Our target was eL30, a protein of the large ribosomal subunit in amniotes. The site was a mostly helical patch of its surface, and the binder was an 80-residue minibinder with three helices.

The target's sequence: MVAAKKTKKSLESINSRLQLVMKSGKYVLGYKQTLKMIRQGKAKLVILANNCPALRKSKIEYYTMLAKTGVHHYSGNNIELGTACGKYYRVCTLAIIDPGDSDIIRSMPEQTGEK

The starting binder: GDDDDDGFGFGLDEEELDKKALELMSIYRKLKKGKPISKSDVKKAKKASKVFLKSMPKSSRKKFKKNFDELIKKAEKAAQ

Predicted starting complex, target first:
């Protein structure tokens, strides 16, 4: 359960930052809208649920690498991510266009380049 | 919700863009790993970048064009 312990701490931190984006920033939810924002160069950070289908995940990663957009692999599933966004539906992928008052992008600058 | 998003963004343009993205990524990965680049690869990368740039708003084209031109230039050098 060591990974779960780290995951809970991470989720609490990112959930608060994500809530602030929902209140003060600009974003899109859903796979197609996320891809659209990446292709348009508007996405500053992309968040993927841990149960994002492998094909969708791969496509997002390709587009973000070409656009040099950050990617965060959320430790929760699409239900947990949707709840974190303040929604009553599952969210598998999302893109942050403008973080507003949130430091979510500054707090995760290395998610794309770590290999 | 099984398929509330059916048909959104789906079509030949999106599938074509996916193919072009994969072509550019393939070239990018070859260059990073120092693998051989063919003249066919360069031709594909040039075509893919043009399709991608046309699909983008003008405000983002400059940034992507710079990234793609750099990639293509490296690929052209490697193909000699």
């Amino acid at each position: 359960m060591v990974a779960a312990k780290k995951t809970k701490k991470s989720l609490e931190s990112i959930n608060s930052r994500l809530q602030l984006v929902m209140k003060s920033g600009k974003y899109v939810l859903g796979y197609k809208q996320t891809l659209k924002m990446i292709r348009q160069g508007k996405a500053k950070l992309v968040i993927l649920a841990n149960n994002c289908p492998a094909l969708r995940k791969s496509k997002i990663e390709y587009y973000t690498m070409l656009a040099k957009t950050g990617v965060h692999h959320y430790s929760g599933n699409n239900i947990e991510l949707g709840t974190a966004c303040g929604k009553y539906y599952r969210v598998c992928t999302l893109a942050i266009i403008d973080p507003g008052d949130s430091d979510i992008i500054r707090s995760m600058p290395e998610q794309t380049g770590e290999k | 919700g099984d398929d509330d998003d059916d048909g959104f963004g789906f079509g030949l343009d999106e599938e074509e863009l996916d193919k072009k993205a994969l072509e550019l990524m393939s070239i990018y990965r070859k260059l990073k790993k120092g693998k051989p680049i063919s003249k066919s690869d360069v031709k594909k990368a040039k075509k893919a970048s043009k399709v991608f740039l046309k699909s983008m708003p003008k405000s983002s084209r400059k940034k992507f064009k710079k990234n793609f031109d750099e990639l293509i230039k490296k690929a052209e050098k490697a193909a000699q």

Every structure and every effect on binding here came from computation, and none was measured.

At the outset, the binder's first helix laid Ala21, Leu22, Leu24, Met25 and Tyr28 along a hydrophobic strip formed by target Tyr62, Tyr63, Met65 and Leu66. Binder Phe52 joined them from the second helix, while the third helix reached target Arg39 to Gly41 and Leu66 to Lys68. Each variant made replacements in the best binder so far, which I'll call the baseline.

The first variant changed Gly1 to Trp, Asp18 to Trp and Ser60 to Asn, and it was disfavored by the calculation. Gly1 had no settled partner, but Asp18 had formed a salt bridge with target Lys59 and hydrogen bonds to Tyr63, and Ser60 had bonded to the backbone of target Gln40. Tryptophan cannot supply aspartate's charge, which may have mattered, though the variant could not be placed reliably on the target.

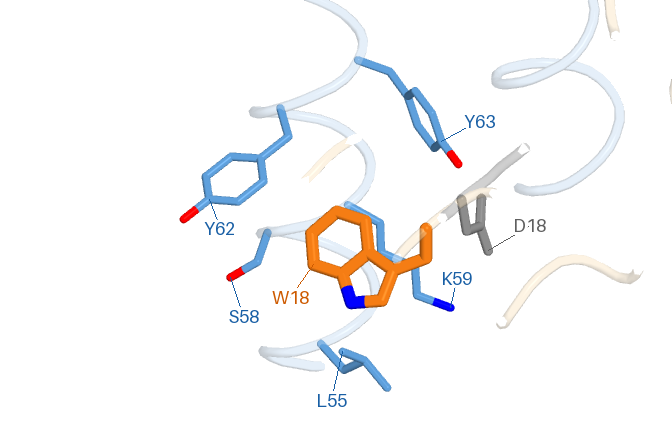
Asp18 to Trp near target Lys59, Tyr62 and Tyr63, with the old side chain gray, the new one orange and target residues blue. These views use one predicted model apiece and draw its polar contacts as dashes; the text counts only contacts that most of the models share.

Next came Gly1 to Gln, Asp18 to Trp and Asn67 to Tyr, giving a poorer predicted binder. The charged partner of target Lys59 was again removed, this time along with the asparagine that lay against target Lys68. The docking was too uncertain to say where the new rings went.

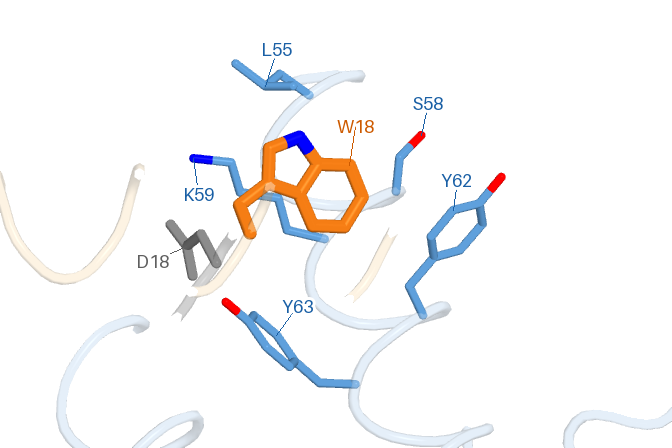
Asp18 to Trp, with target Leu55, Lys59 and Tyr63.

Leu17 to Phe, Met25 to Leu and Met56 to Phe were together predicted to destabilize the complex. The loop residue Phe56 gained packing against target Arg39 and Tyr63, but position 17 let go of Arg39. Where Met25 had spanned target Tyr62, Met65 and Leu66, the shorter, branched leucine met Ser58 and Tyr62. Binder Asp18 also lost a hydrogen bond to Tyr63, so the losses may have outweighed the gain.

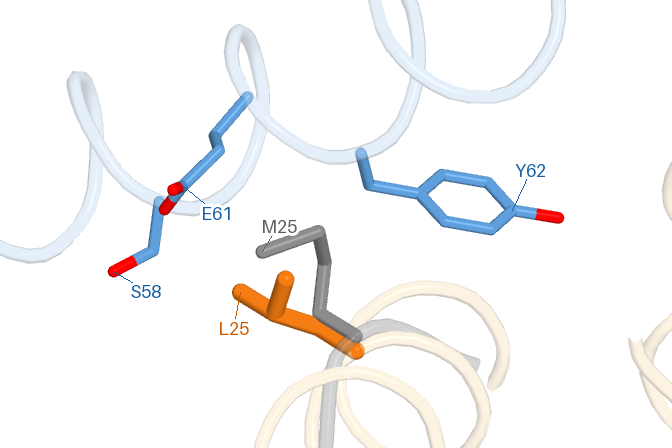
Met25 to Leu near target Ser58, Glu61 and Tyr62, with the old binder overlaid on the new pose.

With Gly1 to Pro, Asp18 to Tyr and Ala21 to Gly, the design was predicted to bind more weakly. Tyr18 rested against target Leu55 and Lys59, without the salt bridge or the hydrogen bonds to Tyr63. Gly21 gave up alanine's contact with that tyrosine, and the binder shifted. New contacts with target Arg39 and Leu66 apparently did not compensate.

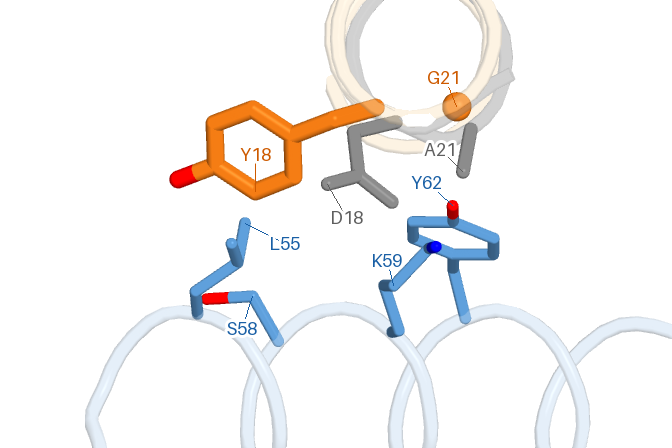
Asp18 to Tyr and Ala21 to Gly, overlaid near target Leu55, Lys59 and Tyr62.

Leu24 to Gly, Lys33 to Asn and Phe68 to Leu were strongly favored by the calculation. Leu24 had leaned on target Leu66, whereas Gly24 only grazed Tyr62. On the third helix, Leu68 now reached Leu66, where phenylalanine had found no lasting contact. Position 33 stayed out of the interface.

The binder resettled, bringing its Met25 against target Lys59, its Tyr28 against Tyr62 and its Pro57 against Arg39, while shedding some first-helix contacts. Perhaps removing bulk let the helices fit better around the hydrophobic strip, but no replacement was tested alone. All three were carried into the new baseline.

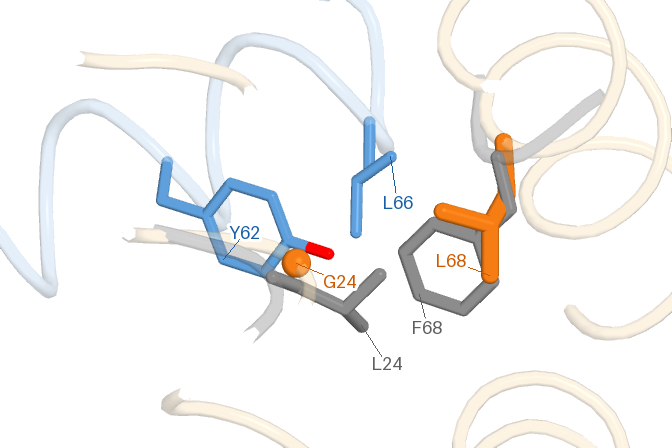
Phe68 to Leu and Leu24 to Gly, overlaid near target Tyr62 and Leu66.

Changing Gly1 to Ser, Phe10 to Glu and Ser60 to Ala gave a much poorer predicted binder. Positions 1 and 10, in the opening loop, made at most glancing contacts before or after. Ser60 had been hydrogen-bonded to the backbone of target Arg39, and alanine has no hydroxyl for that job. Binder Pro57 and Phe64 also lost their packing against Arg39, although Glu14 gained a salt bridge to it. A loosening of this edge of the site was a plausible cause.

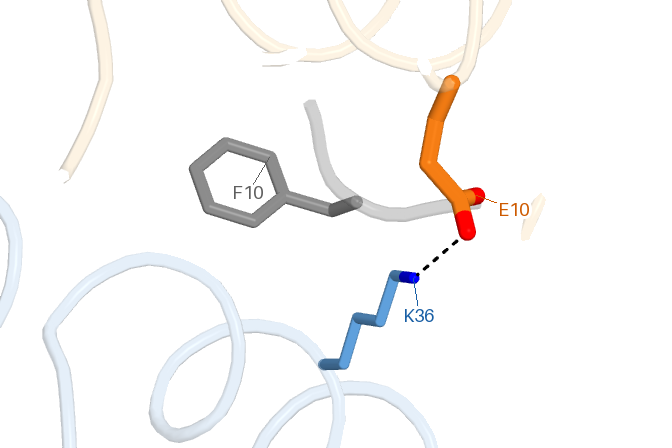
Phe10 to Glu, overlaid near target Lys36.

Leu17 to Ala, Gly24 to Leu and Phe64 to Ala were predicted to destabilize the complex greatly. Leu17 and Gly24 had only brushed the target, but Phe64 had stretched across target Ile38, Arg39, Leu66 and Ala67. Removing that ring could have left a cavity, and restoring Leu24 could have crowded the new arrangement. No dependable structure emerged to test either idea.

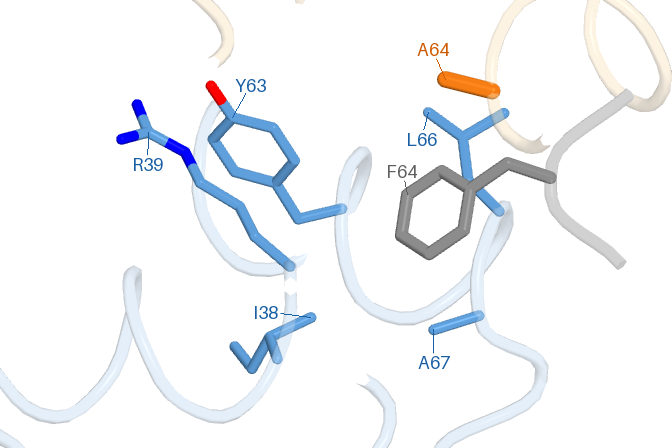
Phe64 to Ala, with target Ile38, Arg39, Leu66 and Ala67.

Asp6 to Thr, Ala21 to Gly and Phe52 to Leu left predicted binding about the same. Position 6 lost a faint contact with target Lys32, and Gly21 still skimmed Tyr62. Leu52 held on to target Tyr63 but not Leu66. Gains elsewhere, including binder Leu22 against target Lys59 and binder Leu71 against Tyr62, may have balanced the loss. The baseline was kept.

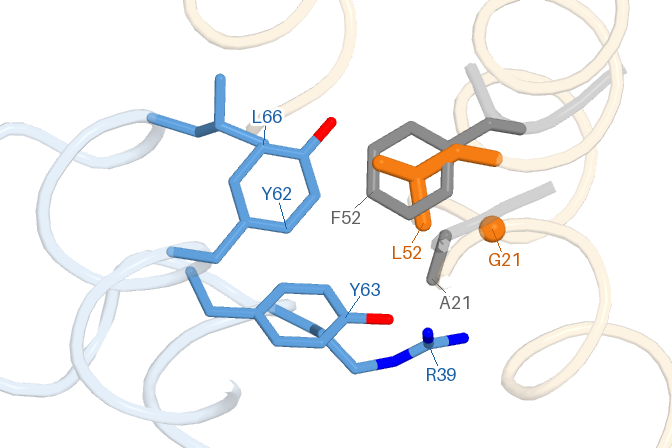
Phe52 to Leu and Ala21 to Gly, with target Tyr62, Tyr63 and Leu66.

The calculation strongly disfavored Phe52 to Trp, Pro57 to Phe and Lys63 to Arg. Trp52 touched target Tyr62 and Tyr63 but left Leu66, while Phe57 added target Lys36 to proline's contacts. Lys63 had hydrogen-bonded to the backbone of target Ala67; arginine, despite carrying the same charge, made only light contact. The binder moved and its Tyr28 came off Tyr62, suggesting that the larger side chains together disturbed the fit.

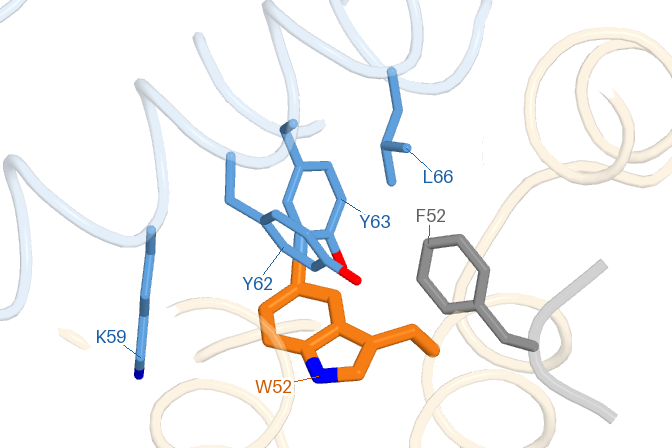
Phe52 to Trp, with target Lys59, Tyr62, Tyr63 and Leu66.

A variant carrying Tyr28 to Phe, Pro57 to Ser and Asn67 to Asp was predicted to bind far more weakly. Tyr28 had covered target Tyr62 and Met65, and Pro57 had sat against target Arg39 and Gln40. Asn67 had hydrogen-bonded to the backbone of target Leu66. Aspartate cannot donate a hydrogen bond as asparagine does, which offered one possible explanation, but the variant's position on the target was unresolved.

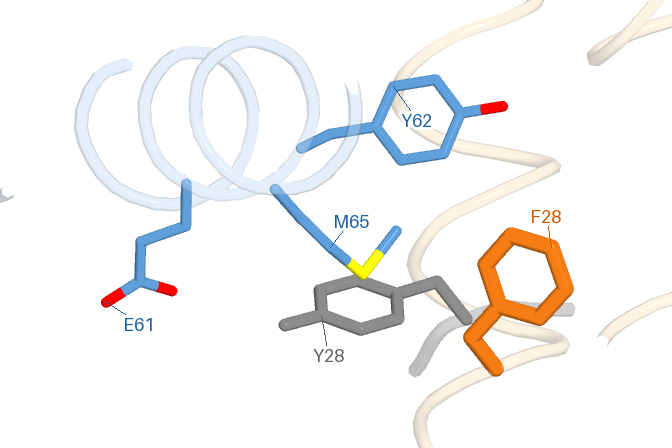
Tyr28 to Phe, with target Glu61, Tyr62 and Met65.

Phe52 to Ser, Phe64 to Trp and Leu68 to Val produced a far poorer predicted binder. Trp64 kept phenylalanine's partners and added target Tyr63, and Val68 still reached target Leu66. Ser52, however, traded packing against Tyr63 and Leu66 for a hydrogen bond and contact with Tyr62. The binder shifted, and its Ser60 lost the bond to target Arg39. The added contacts seemingly could not make up for those displaced.

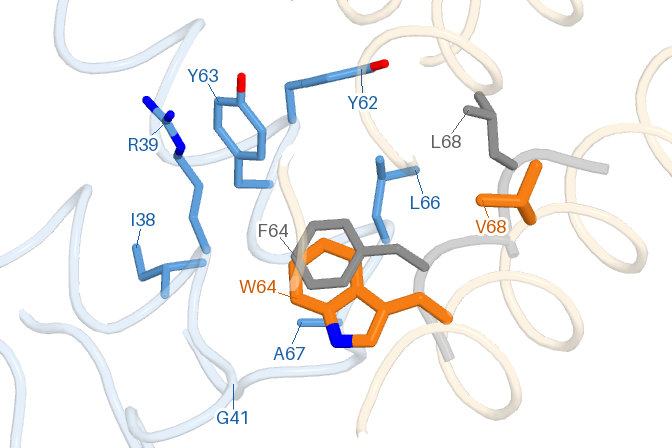
Phe64 to Trp and Leu68 to Val, with target Ile38, Arg39, Tyr63 and Leu66.

Gly1 to Ser, Gly7 to Glu and Phe10 to Glu were roughly neutral in the calculation, and the baseline stood. None of these loop positions held the target firmly before or after, though binder Phe64 slipped off target Arg39. Recall that Ser1 and Glu10 had also accompanied Ala60. Their being tolerated here suggested that the missing Ser60 hydroxyl lay behind that earlier drop.

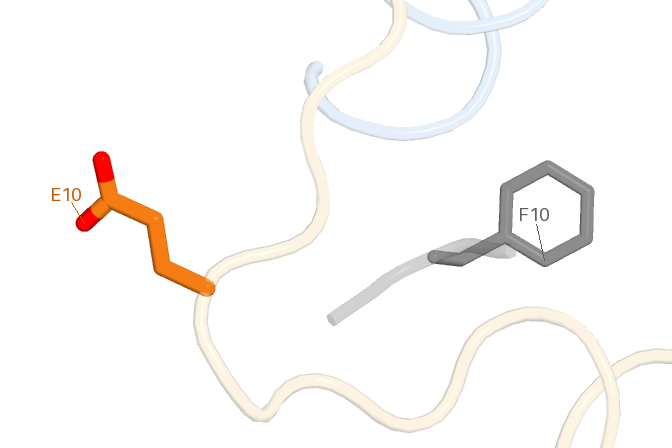
Phe10 to Glu in overlay, with no target residue near enough to draw.

Met25 to Phe, Asn67 to Val and Leu68 to Ile were heavily disfavored by the calculation. Flexible Met25 had fitted against target Ser58, Lys59 and Tyr62, while Asn67 and Leu68 had both engaged target Leu66. With no trustworthy pose, we could only infer the cause: a rigid ring might fit poorly, valine lacks a hydrogen-bonding side chain, and both valine and isoleucine branch close to the backbone, which can be awkward in a helix.

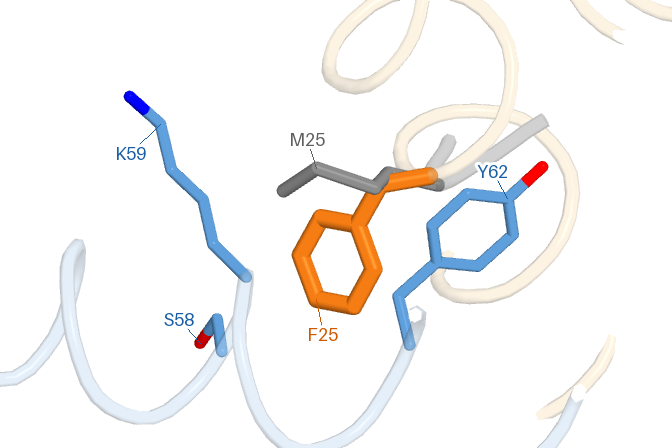
Met25 to Phe, with target Ser58, Lys59 and Tyr62.

Ala21 to Val, Tyr28 to Glu and Phe52 to Met were predicted to stabilize the complex. Alanine had scarcely reached target Tyr62 and Tyr63, and valine packed against both. Met52 retained target Tyr63 and Leu66 and added Tyr62, while Glu28 kept tyrosine's contacts with Tyr62 and Met65. Binder Leu71 also met Tyr62, although Pro57 left target Arg39. Fuller enclosure of the two target rings probably helped, and the three replacements entered the baseline together.

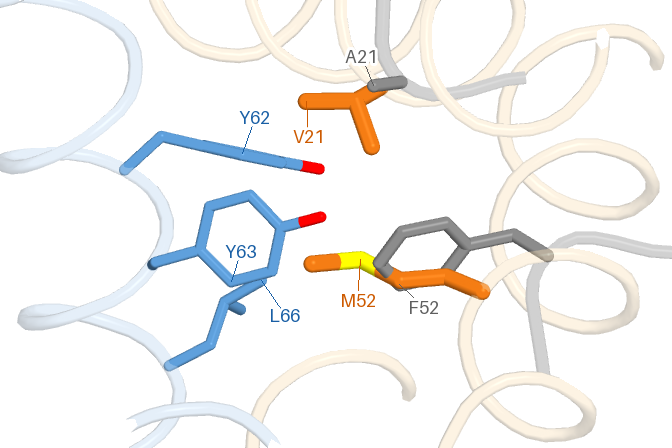
Phe52 to Met and Ala21 to Val, with target Tyr62, Tyr63 and Leu66.

After Val21 to Ala, Glu28 to Tyr and Asn67 to Tyr, the design was predicted to bind much more weakly. This removed the valine that lay against the target tyrosines and the amide that bonded to target Leu66. No clear binding arrangement was found. Because Ala21 and Tyr28 had served in the previous baseline, suspicion fell on Tyr67, without proof.

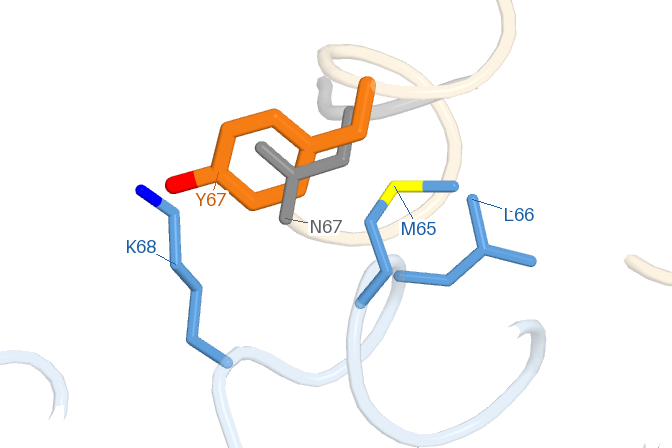
Asn67 to Tyr, with target Met65, Leu66 and Lys68.

Arg29 to Lys, Pro57 to Ser and Phe64 to Ala were predicted to destabilize the complex severely. Position 29 remained off the interface. Ser57 kept proline's contact with target Gln40 and added hydrogen bonds to the target backbone. Ala64 made a backbone hydrogen bond with target Leu66 but no longer reached Ile38, Arg39 or Ala67. As the binder shifted, its Glu28 lost its packing and its Lys63 lost the bond to Ala67. New hydrogen bonds appeared to be a poor exchange for that broad packing.

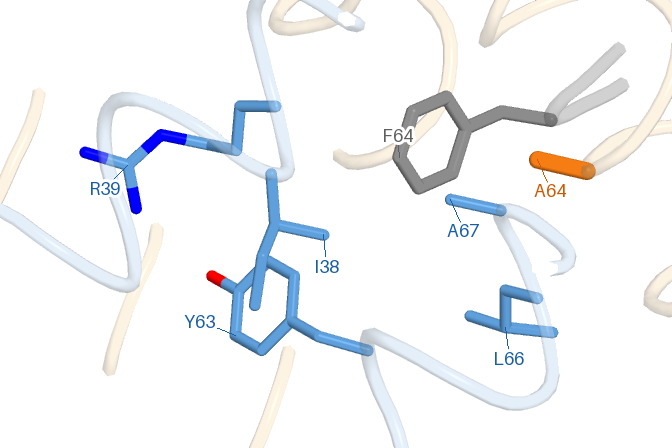
Phe64 to Ala, with target Ile38, Arg39, Tyr63, Leu66 and Ala67.

The best design overall therefore combined Ala21 to Val, Leu24 to Gly, Tyr28 to Glu, Lys33 to Asn, Phe52 to Met and Phe68 to Leu. It was a far better predicted binder than the start, with a confidently modelled interface.

Its sequence: GDDDDDGFGFGLDEEELDKKVLEGMSIERKLKNGKPISKSDVKKAKKASKVMLKSMPKSSRKKFKKNLDELIKKAEKAAQ

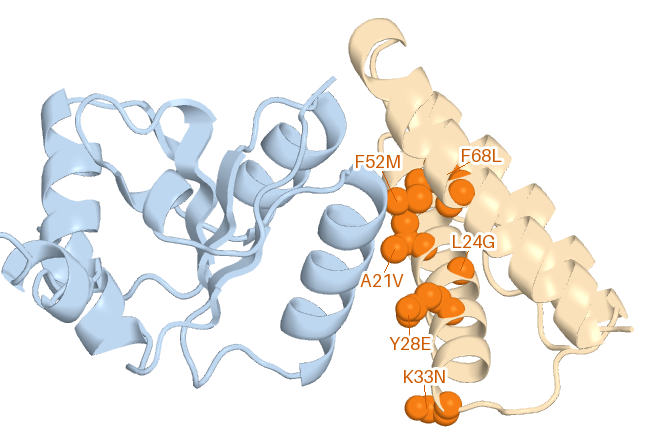
The final complex, with the target pale blue, the binder pale orange and side chains that differ from the start as orange spheres.

So what did this target want? With the caution that replacements always came in groups, the predictions favored medium-sized hydrophobic side chains around target Tyr62, Tyr63 and Leu66: binder Val21, Met25, Met52, Leu68 and Leu71, with a small Gly24 among them. They favored keeping Phe64 to bridge from target Ile38 and Arg39 to Leu66 and Ala67.

Around that core, they favored an acidic Asp18 facing target Lys59, and the hydrogen-bond donors Ser60, Lys63 and Asn67 facing the target backbone. The opening loop seemed to matter little. The combinations to avoid, by these calculations, put an aromatic ring at binder position 18, 25 or 67, cut Phe64 down to alanine, or gave up those backbone hydrogen bonds.